# A nanobody against a commelinid coilin N-terminal domain-containing protein

The target was a coilin N-terminal domain-containing protein from commelinids.

Target sequence, possibly a single domain of the protein: MAAPMRVRVEFEDHRGLLTKSQRKDGLRRCWILLGPHLATIADLAAHLARSFALHRSCPRGIRLYMDEFVLPPFESTSIFRDKDIIRYTLF

Starting nanobody, numbered sequentially rather than by an antibody scheme: QVQLVESGGGLVQPGGSLRLSCAASRSLSDFVLMGWYRQAPGKERESVASHWFRGAAYYADSVKGRFTISRDNAKNTVYLQMNSLKPEDTAVYYCTTFDMKTLGFSWGQGTQVTVSS

Predicted starting complex, target first:
């Protein structure tokens, strides 16, 4: 029915989230395909943490934002529209 | 918070098998992801296998076909079956969880796996 949704992820506080090499490769701002297994904001956060090896940068946790508004972990990724921009930041 | 207790590590010869266990102090439904990382001497900690609570398992290329992650929700336990072990699998293996609410990692203290003649 609907085409797979694409979002743009921007890593905020990037010195604490990404390695110098990842920043040099331009990964601070990247496209992410929202696969069907990413049903909630928590799923998306975990996917990004694993994909970008963020395990050492979030001992307290992570916040995701769209514009000025927090994306609660329990919220459905159906809230997104294609090409939405998500900010991923340390807690 | 969560306490994670790993067990099942040890010394094994190349080609052998081990089964690691990780018991969580909370329901596995509290975590979007549970998995195993490992750290060999002088190297960075790396992902080995992970299991999404409502989804599939994922494996590092170096362990595909040899390692299997599974879980027992009734016992709040995640397992890593490691077959056809190689000396390069020698590492401390850490259980980890990714919390659905805080969106952060928690870690166990690790269990040593040594593959040596």
């Amino acid at each position: 029915m609907a085409a797979p949704m694409r979002v743009r992820v921007e890593f905020e506080d990037h010195r604490g989230l990404l390695t110098k090499s990842q920043r040099k490769d331009g990964l601070r701002r990247c496209w992410i395909l929202l696969g069907p297994h990413l049903a909630t904001i928590a799923d998306l956060a975990a996917h990004l943490a694993r994909s970008f090896a963020l395990h050492r940068s979030c001992p307290r946790g992570i916040r995701l934002y769209m514009d000025e508004f927090v994306l609660p972990p329990f919220e459905s990724t159906s809230i997104f529209r294609d090409k939405d921009i998500i900010r991923y930041t340390l807690f | 918070q969560v306490q994670l207790v790993e067990s099942g590590g040890g010394l094994v010869q190349p080609g052998g098998s081990l089964r690691l266990s990780c018991a969580a102090s909370r329901s596995l439904s509290d975590f979007v992801l549970m998995g195993w990382y490992r750290q060999a001497p002088g190297k960075e900690r790396e992902s080995v296998a992970s299991h999404w609570f409502r989804g599939a398992a994922y494996y590092a290329d170096s362990v595909k076909g040899r390692f299997t992650i599974s879980r027992d929700n009734a016992k709040n336990t995640v397992y890593l079956q490691m077959n056809s072990l190689k000396p390069e699998d020698t590492a401390v293996y850490y259980c980890t969880t990714f919390d659905m609410k805080t969106l952060g990692f928690s870690w166990g203290q690790g269990t040593q796996v040594t593959v040596s003649s």

All structures and binding outcomes here were computational predictions, and none was measured.

## CDR2 position 58 and the CDR3 loop

The first variant, Tyr58→Lys in CDR2, scored below the starting design, which served as the initial template. The tyrosine had rested against Arg50 on the target's helix, whereas the lysine variant could not be placed reliably. Bringing a positive charge close to an arginine may have caused repulsion.

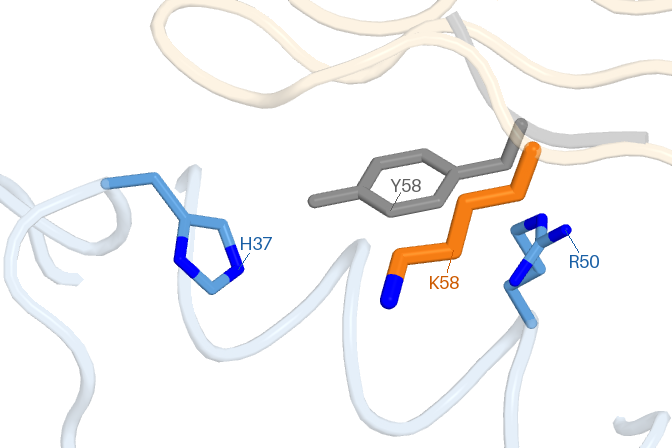
Tyr58→Lys laid onto the template's pose near target His37 and Arg50, with the old side chain in gray, the new one in orange and target residues in blue. The close-ups each come from a single predicted structure, whose polar contacts are dashed; a bond that most other predictions lack is treated as absent in the text.

Thr102→Leu, in CDR3, was computed to be unfavorable. Thr102 had formed a main-chain hydrogen bond with Ile62 on a target strand, and the variant had no dependable binding geometry. Leucine offers the same backbone groups, so that contact alone did not explain the result.

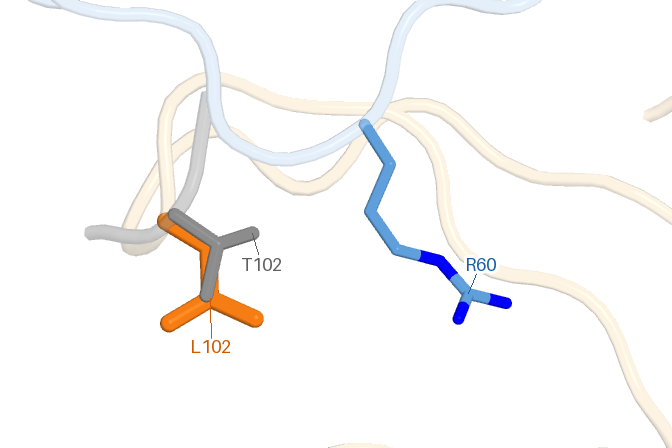
Thr102→Leu beside target Arg60.

With Tyr58→Arg, the modelled interaction got much weaker. The ring that had lain against target Arg50 was gone, and the nanobody's placement again became uncertain. Both basic replacements had fared poorly, suggesting that positive charge was unwelcome here.

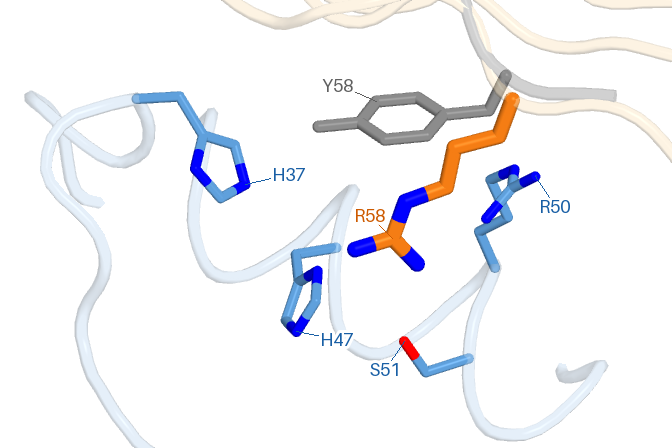
Tyr58→Arg overlaid on the template's pose, with target His37, His47, Arg50 and Ser51.

The CDR3 mutation Phe98→Tyr scored far below the template. Phe98 had covered Ala45, Ala46 and Ala49 on the target helix, and no convincing complex emerged with tyrosine. Alanine side chains offer a hydroxyl no hydrogen-bonding partner, so the added group was probably costly to bury or simply did not fit.

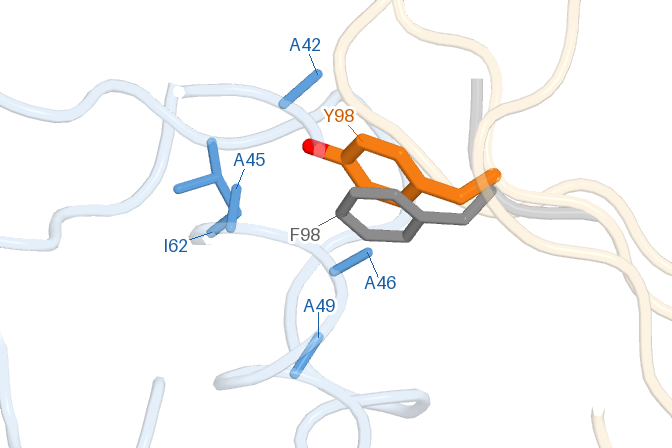
Phe98→Tyr laid onto the template's pose among target Ala42, Ala45, Ala46, Ala49 and Ile62.

Gly104→His, further along CDR3, weakened the modelled interaction. The glycine had only grazed target Cys58 and Gly61, yet histidine left the binding mode unresolved. There may have been too little room for a ring so close to that target loop.

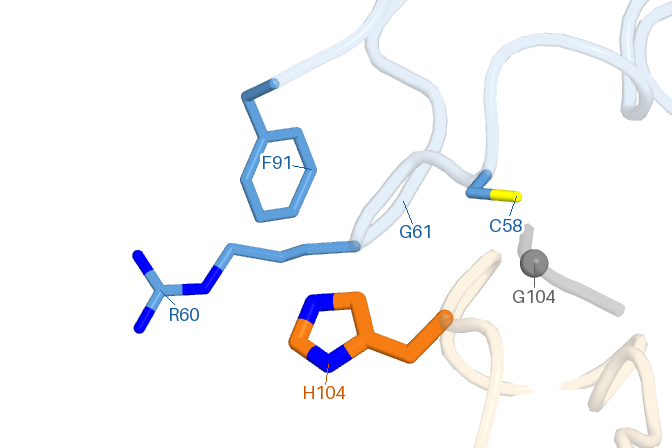
Gly104→His with target Cys58, Arg60, Gly61 and Phe91.

## The target helix and its flanking loops

Trp52→Leu in CDR2 was computed to be favorable, and this variant became the template. Tryptophan had lain across target Asp43, Ala46 and His47, while leucine sat against Ala46 and Arg50. The binder's Leu33 also gained contact with Arg50, although its Thr102 lost the backbone hydrogen bond to target Ile62. The smaller hydrophobic side chain may have let the nanobody settle more comfortably around Arg50.

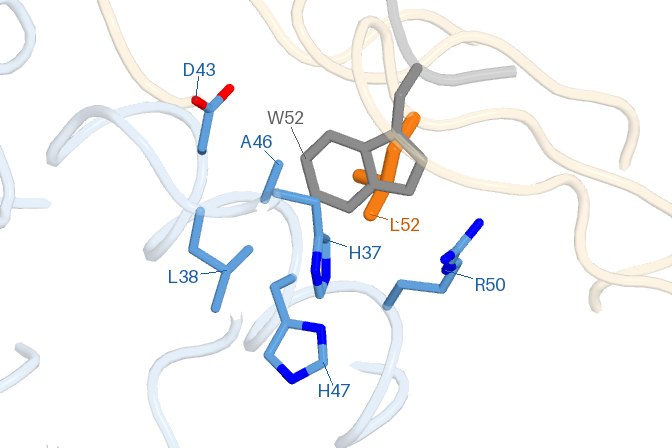
Trp52→Leu with nearby target residues, including Asp43, Ala46, His47 and Arg50.

On this template, Ala56→Tyr in CDR2 made the modelled interaction far weaker. Alanine had just brushed target Arg50, and tyrosine found no lasting contact. The nanobody shifted, and Arg50 lost both its hydrogen bond with binder Ser50 and its packing with binder Leu52. The extra bulk apparently disturbed its neighbors without contributing anything itself.

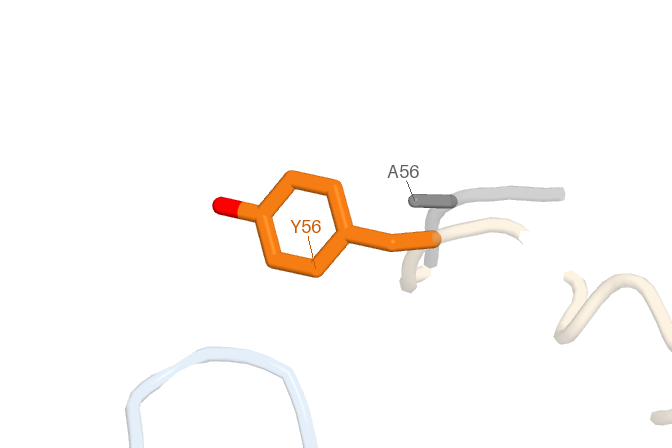
Ala56→Tyr, with no target residue near enough to be drawn.

Phe105→Thr in CDR3 was computed to be strongly unfavorable. The phenyl ring had contacted target Ala49 on the helix and His55 in the following loop, and without it no reliable pose was found. A short, polar threonine probably could not cover that surface.

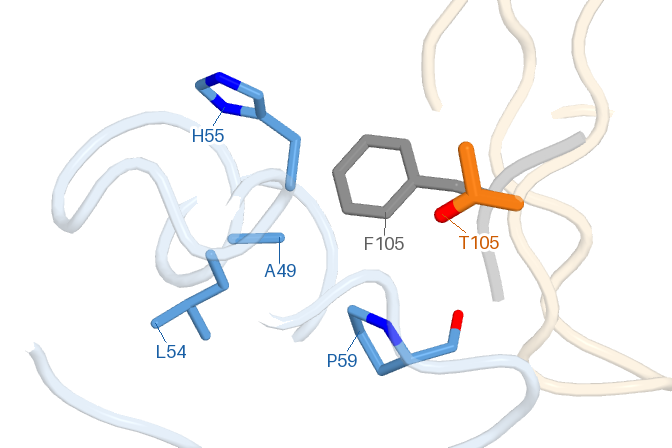
Phe105→Thr overlaid on the template's pose, with target Ala49, Leu54, His55 and Pro59.

Tyr58→Glu scored above the template and was carried forward alongside Leu52. Glutamate kept the packing that tyrosine had made against target Arg50 and added a salt bridge to it. Taken with the lysine and arginine results, this suggested that the position suited a side chain able to accept hydrogen bonds from the target's guanidinium group.

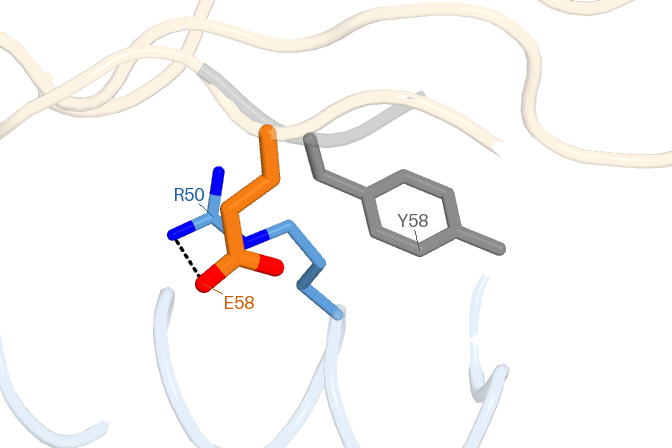
Tyr58→Glu next to target Arg50.

The modelled interaction got weaker with Arg54→Gly in CDR2. Arginine had formed a salt bridge with target Asp43, whereas glycine made only a glancing contact with target His37. A new backbone hydrogen bond between binder Phe105 and target Pro59 did not compensate. Loss of the charge pair was the likely cost, though glycine may also have loosened the loop.

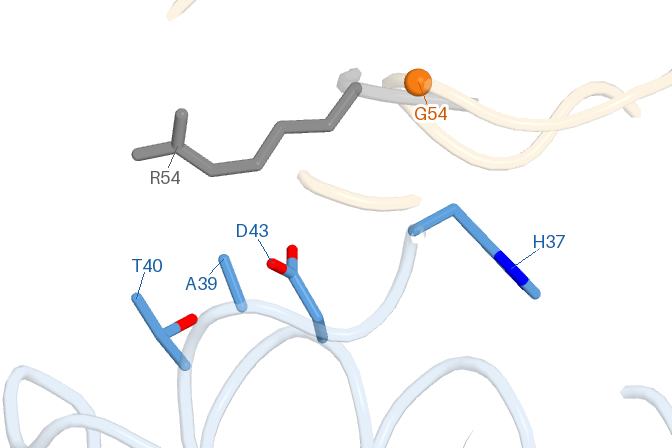
Arg54→Gly with target His37, Ala39, Thr40 and Asp43.

The next variant combined Ser50→Gln in CDR2 with Thr102→Pro and Phe105→Trp in CDR3, and it scored far below the template. Beforehand, Ser50 had hydrogen-bonded to target Arg50, Thr102 had lightly touched target Gly61 and Ile62, and Phe105 had nestled against target Ala49, His55 and Cys58. Afterward, the complex could not be modelled with confidence. Either larger side chain might have crowded the interface, or proline might have distorted the loop, but the effects could not be separated.

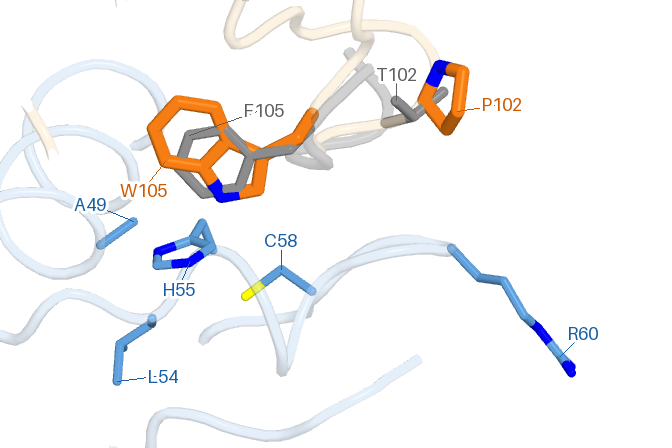
Phe105→Trp and Thr102→Pro, with target Ala49, Leu54, His55, Cys58 and Arg60.

## Around target Ala42, Asp43 and Pro73

Val32→Ala in CDR1 strengthened the modelled interaction and joined the template. Valine had pressed against target Ala42 and Ala46, while alanine only skimmed those residues and Asp43. Meanwhile, the binder's Met100 gained packing against Ala42. Trimming the branched side chain may have eased a tight spot and let neighboring residues fit the helix better.

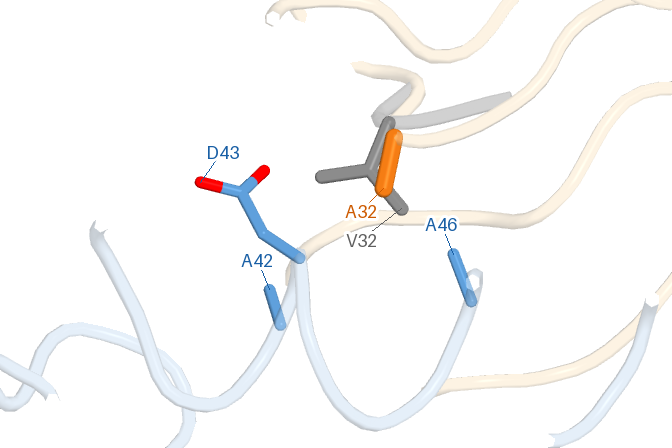
Val32→Ala facing target Ala42, Asp43 and Ala46.

Lys101→Glu in CDR3 scored about level with the template and was not kept. Both side chains made only marginal contact with target Pro73, and a new contact between binder Leu52 and target His47 brought no evident gain. Such tolerance of a charge reversal suggested that this side chain mostly faced solvent.

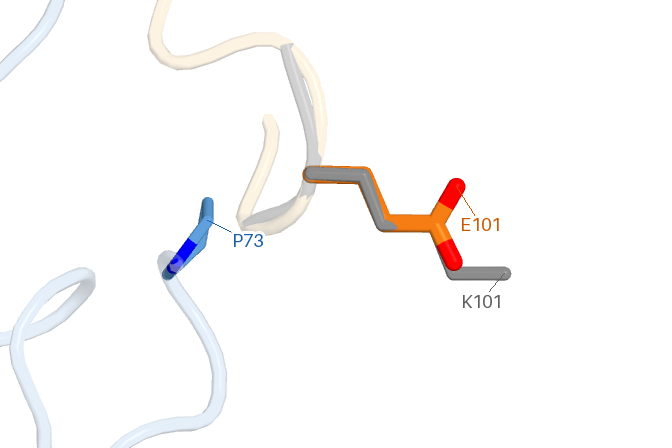
Lys101→Glu near target Pro73.

Together, Phe53→Arg in CDR2 and Met100→Ala and Gly104→Ala in CDR3 were computed to be favorable, and all three entered the template. Phe53 had made no persistent contact, but arginine hydrogen-bonded to target Thr40 and formed a salt bridge with Asp43. Nearby, binder Arg54 gained packing against target His37 and Ala39, as did binder Leu52 against target His47.

In CDR3, Ala100 gave up methionine's packing on target Ala42 and only brushed Ala42 and Pro73. Ala104 lightly touched target Gly61 and Arg60, where glycine had grazed Gly61 and Cys58. The new polar contacts of Arg53 offered the most visible explanation for the gain, but no variant isolated that mutation, so the credit belonged to the group.

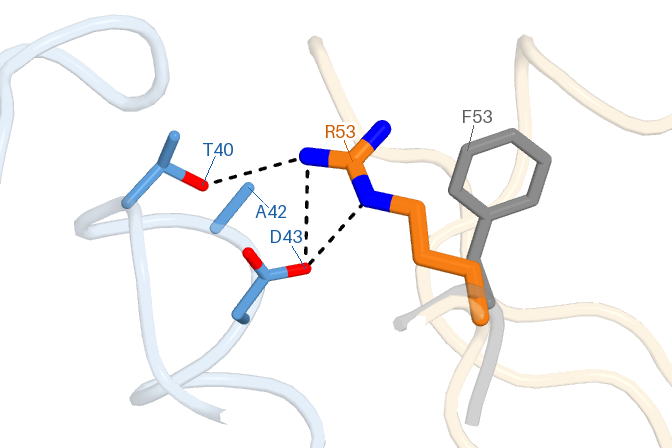
Phe53→Arg with target Thr40, Ala42 and Asp43.

## Target Arg50 and the neighboring alanine patch

His51→Gln in CDR2 left the modelled interaction essentially unchanged, and the template kept histidine. Either residue scarcely reached target Arg50. A backbone hydrogen bond appeared between binder Ala56 and that arginine, but the extra contact gave no clear advantage.

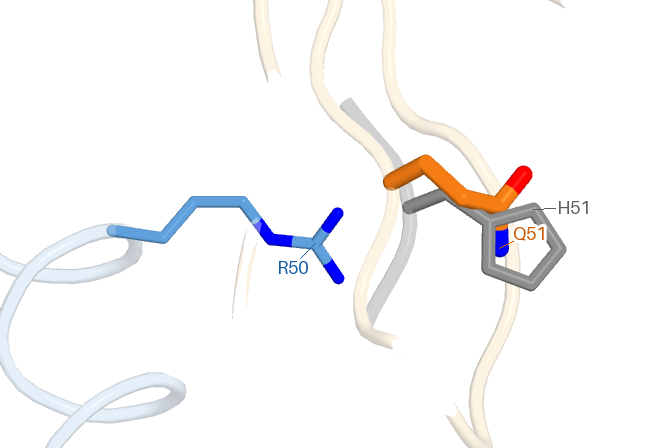
His51→Gln beside target Arg50.

A variant carrying Leu33→Met in CDR1 with Phe98→Asp and Leu103→Ile in CDR3 was computed to be highly unfavorable. Leu33 had leaned on target Arg50, and Phe98 on the helix's alanine patch. Leu103 had sat among target Ala42, Ala45, Ile62 and Pro73, sharing a main-chain hydrogen bond with Ile62. The triple mutant yielded no trustworthy pose. A carboxylate on the nonpolar patch was a plausible cause, given the earlier tyrosine result at position 98, but the other mutations could also have contributed.

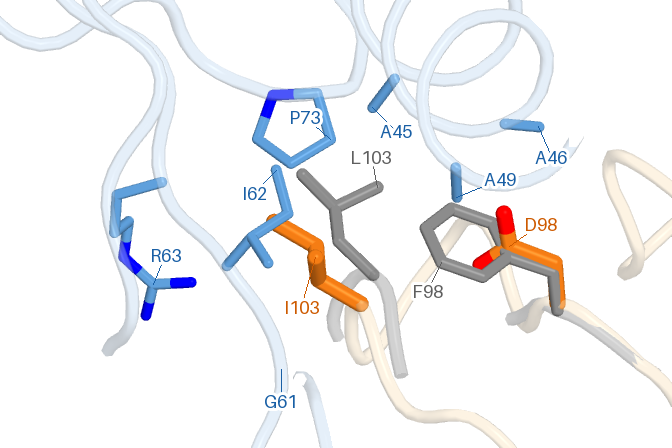
Leu103→Ile and Phe98→Asp laid onto the template's pose, with target residues including Ala45, Ala46, Ala49, Ile62 and Pro73.

Glu58→Gln scored about the same as the template, so glutamate stayed. Glutamine preserved the packing against target Arg50 and replaced the salt bridge with a hydrogen bond. A full negative charge therefore seemed unnecessary in this background, provided the side chain could still accept a hydrogen bond.

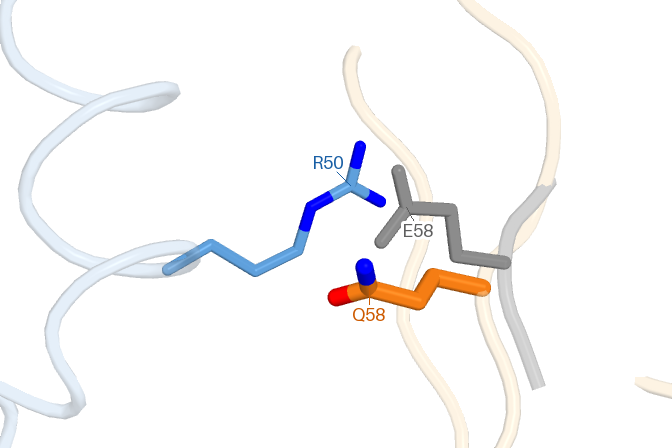
Glu58→Gln next to target Arg50.

## The whole interface

The best design carried Val32→Ala, Trp52→Leu, Phe53→Arg, Tyr58→Glu, Met100→Ala and Gly104→Ala. It scored far above the starting nanobody, and its interface was predicted with confidence.

Final sequence: QVQLVESGGGLVQPGGSLRLSCAASRSLSDFALMGWYRQAPGKERESVASHLRRGAAEYADSVKGRFTISRDNAKNTVYLQMNSLKPEDTAVYYCTTFDAKTLAFSWGQGTQVTVSS

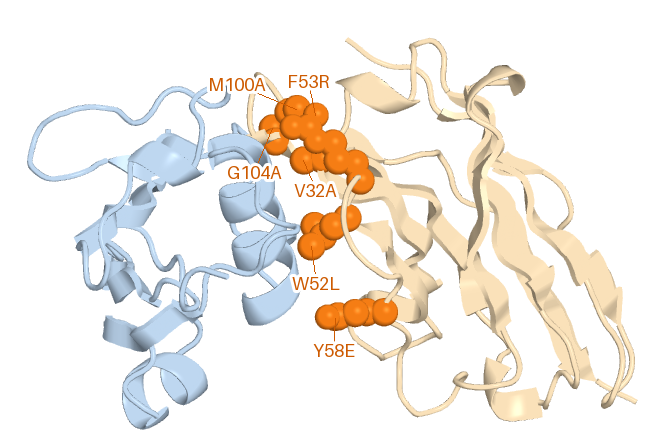
The whole final complex, with the target in pale blue, the binder in pale orange and the side chains that differ from the start as orange spheres.

The predictions favored a hydrophobic center supplied by CDR3. Binder Phe98 covered the target helix's alanines, Phe105 spanned target Ala49 and His55, and Leu103 lay between the helix and target Ile62, with a backbone hydrogen bond to the latter. From the framework, Tyr37 and Trp107 met target His55 and Glu44 paired with target Arg56, although no mutation tested their importance.

Around that center, the models favored a CDR2 that complemented the helix's charged residues. Target Asp43 took salt bridges from arginines at binder positions 53 and 54. Target Arg50 was surrounded by the binder's Leu33, Leu52 and Ser50, along with a hydrogen-bond acceptor at position 58, where glutamate and glutamine served about equally well. Smaller side chains were preferred at two binder positions facing the helix: alanine over valine at 32, and leucine over tryptophan at 52.

The predictions argued against positive charge at binder position 58, more polar replacements for Phe98 or Phe105, bulky rings at 56 or 104, and removal of the Arg54 side chain.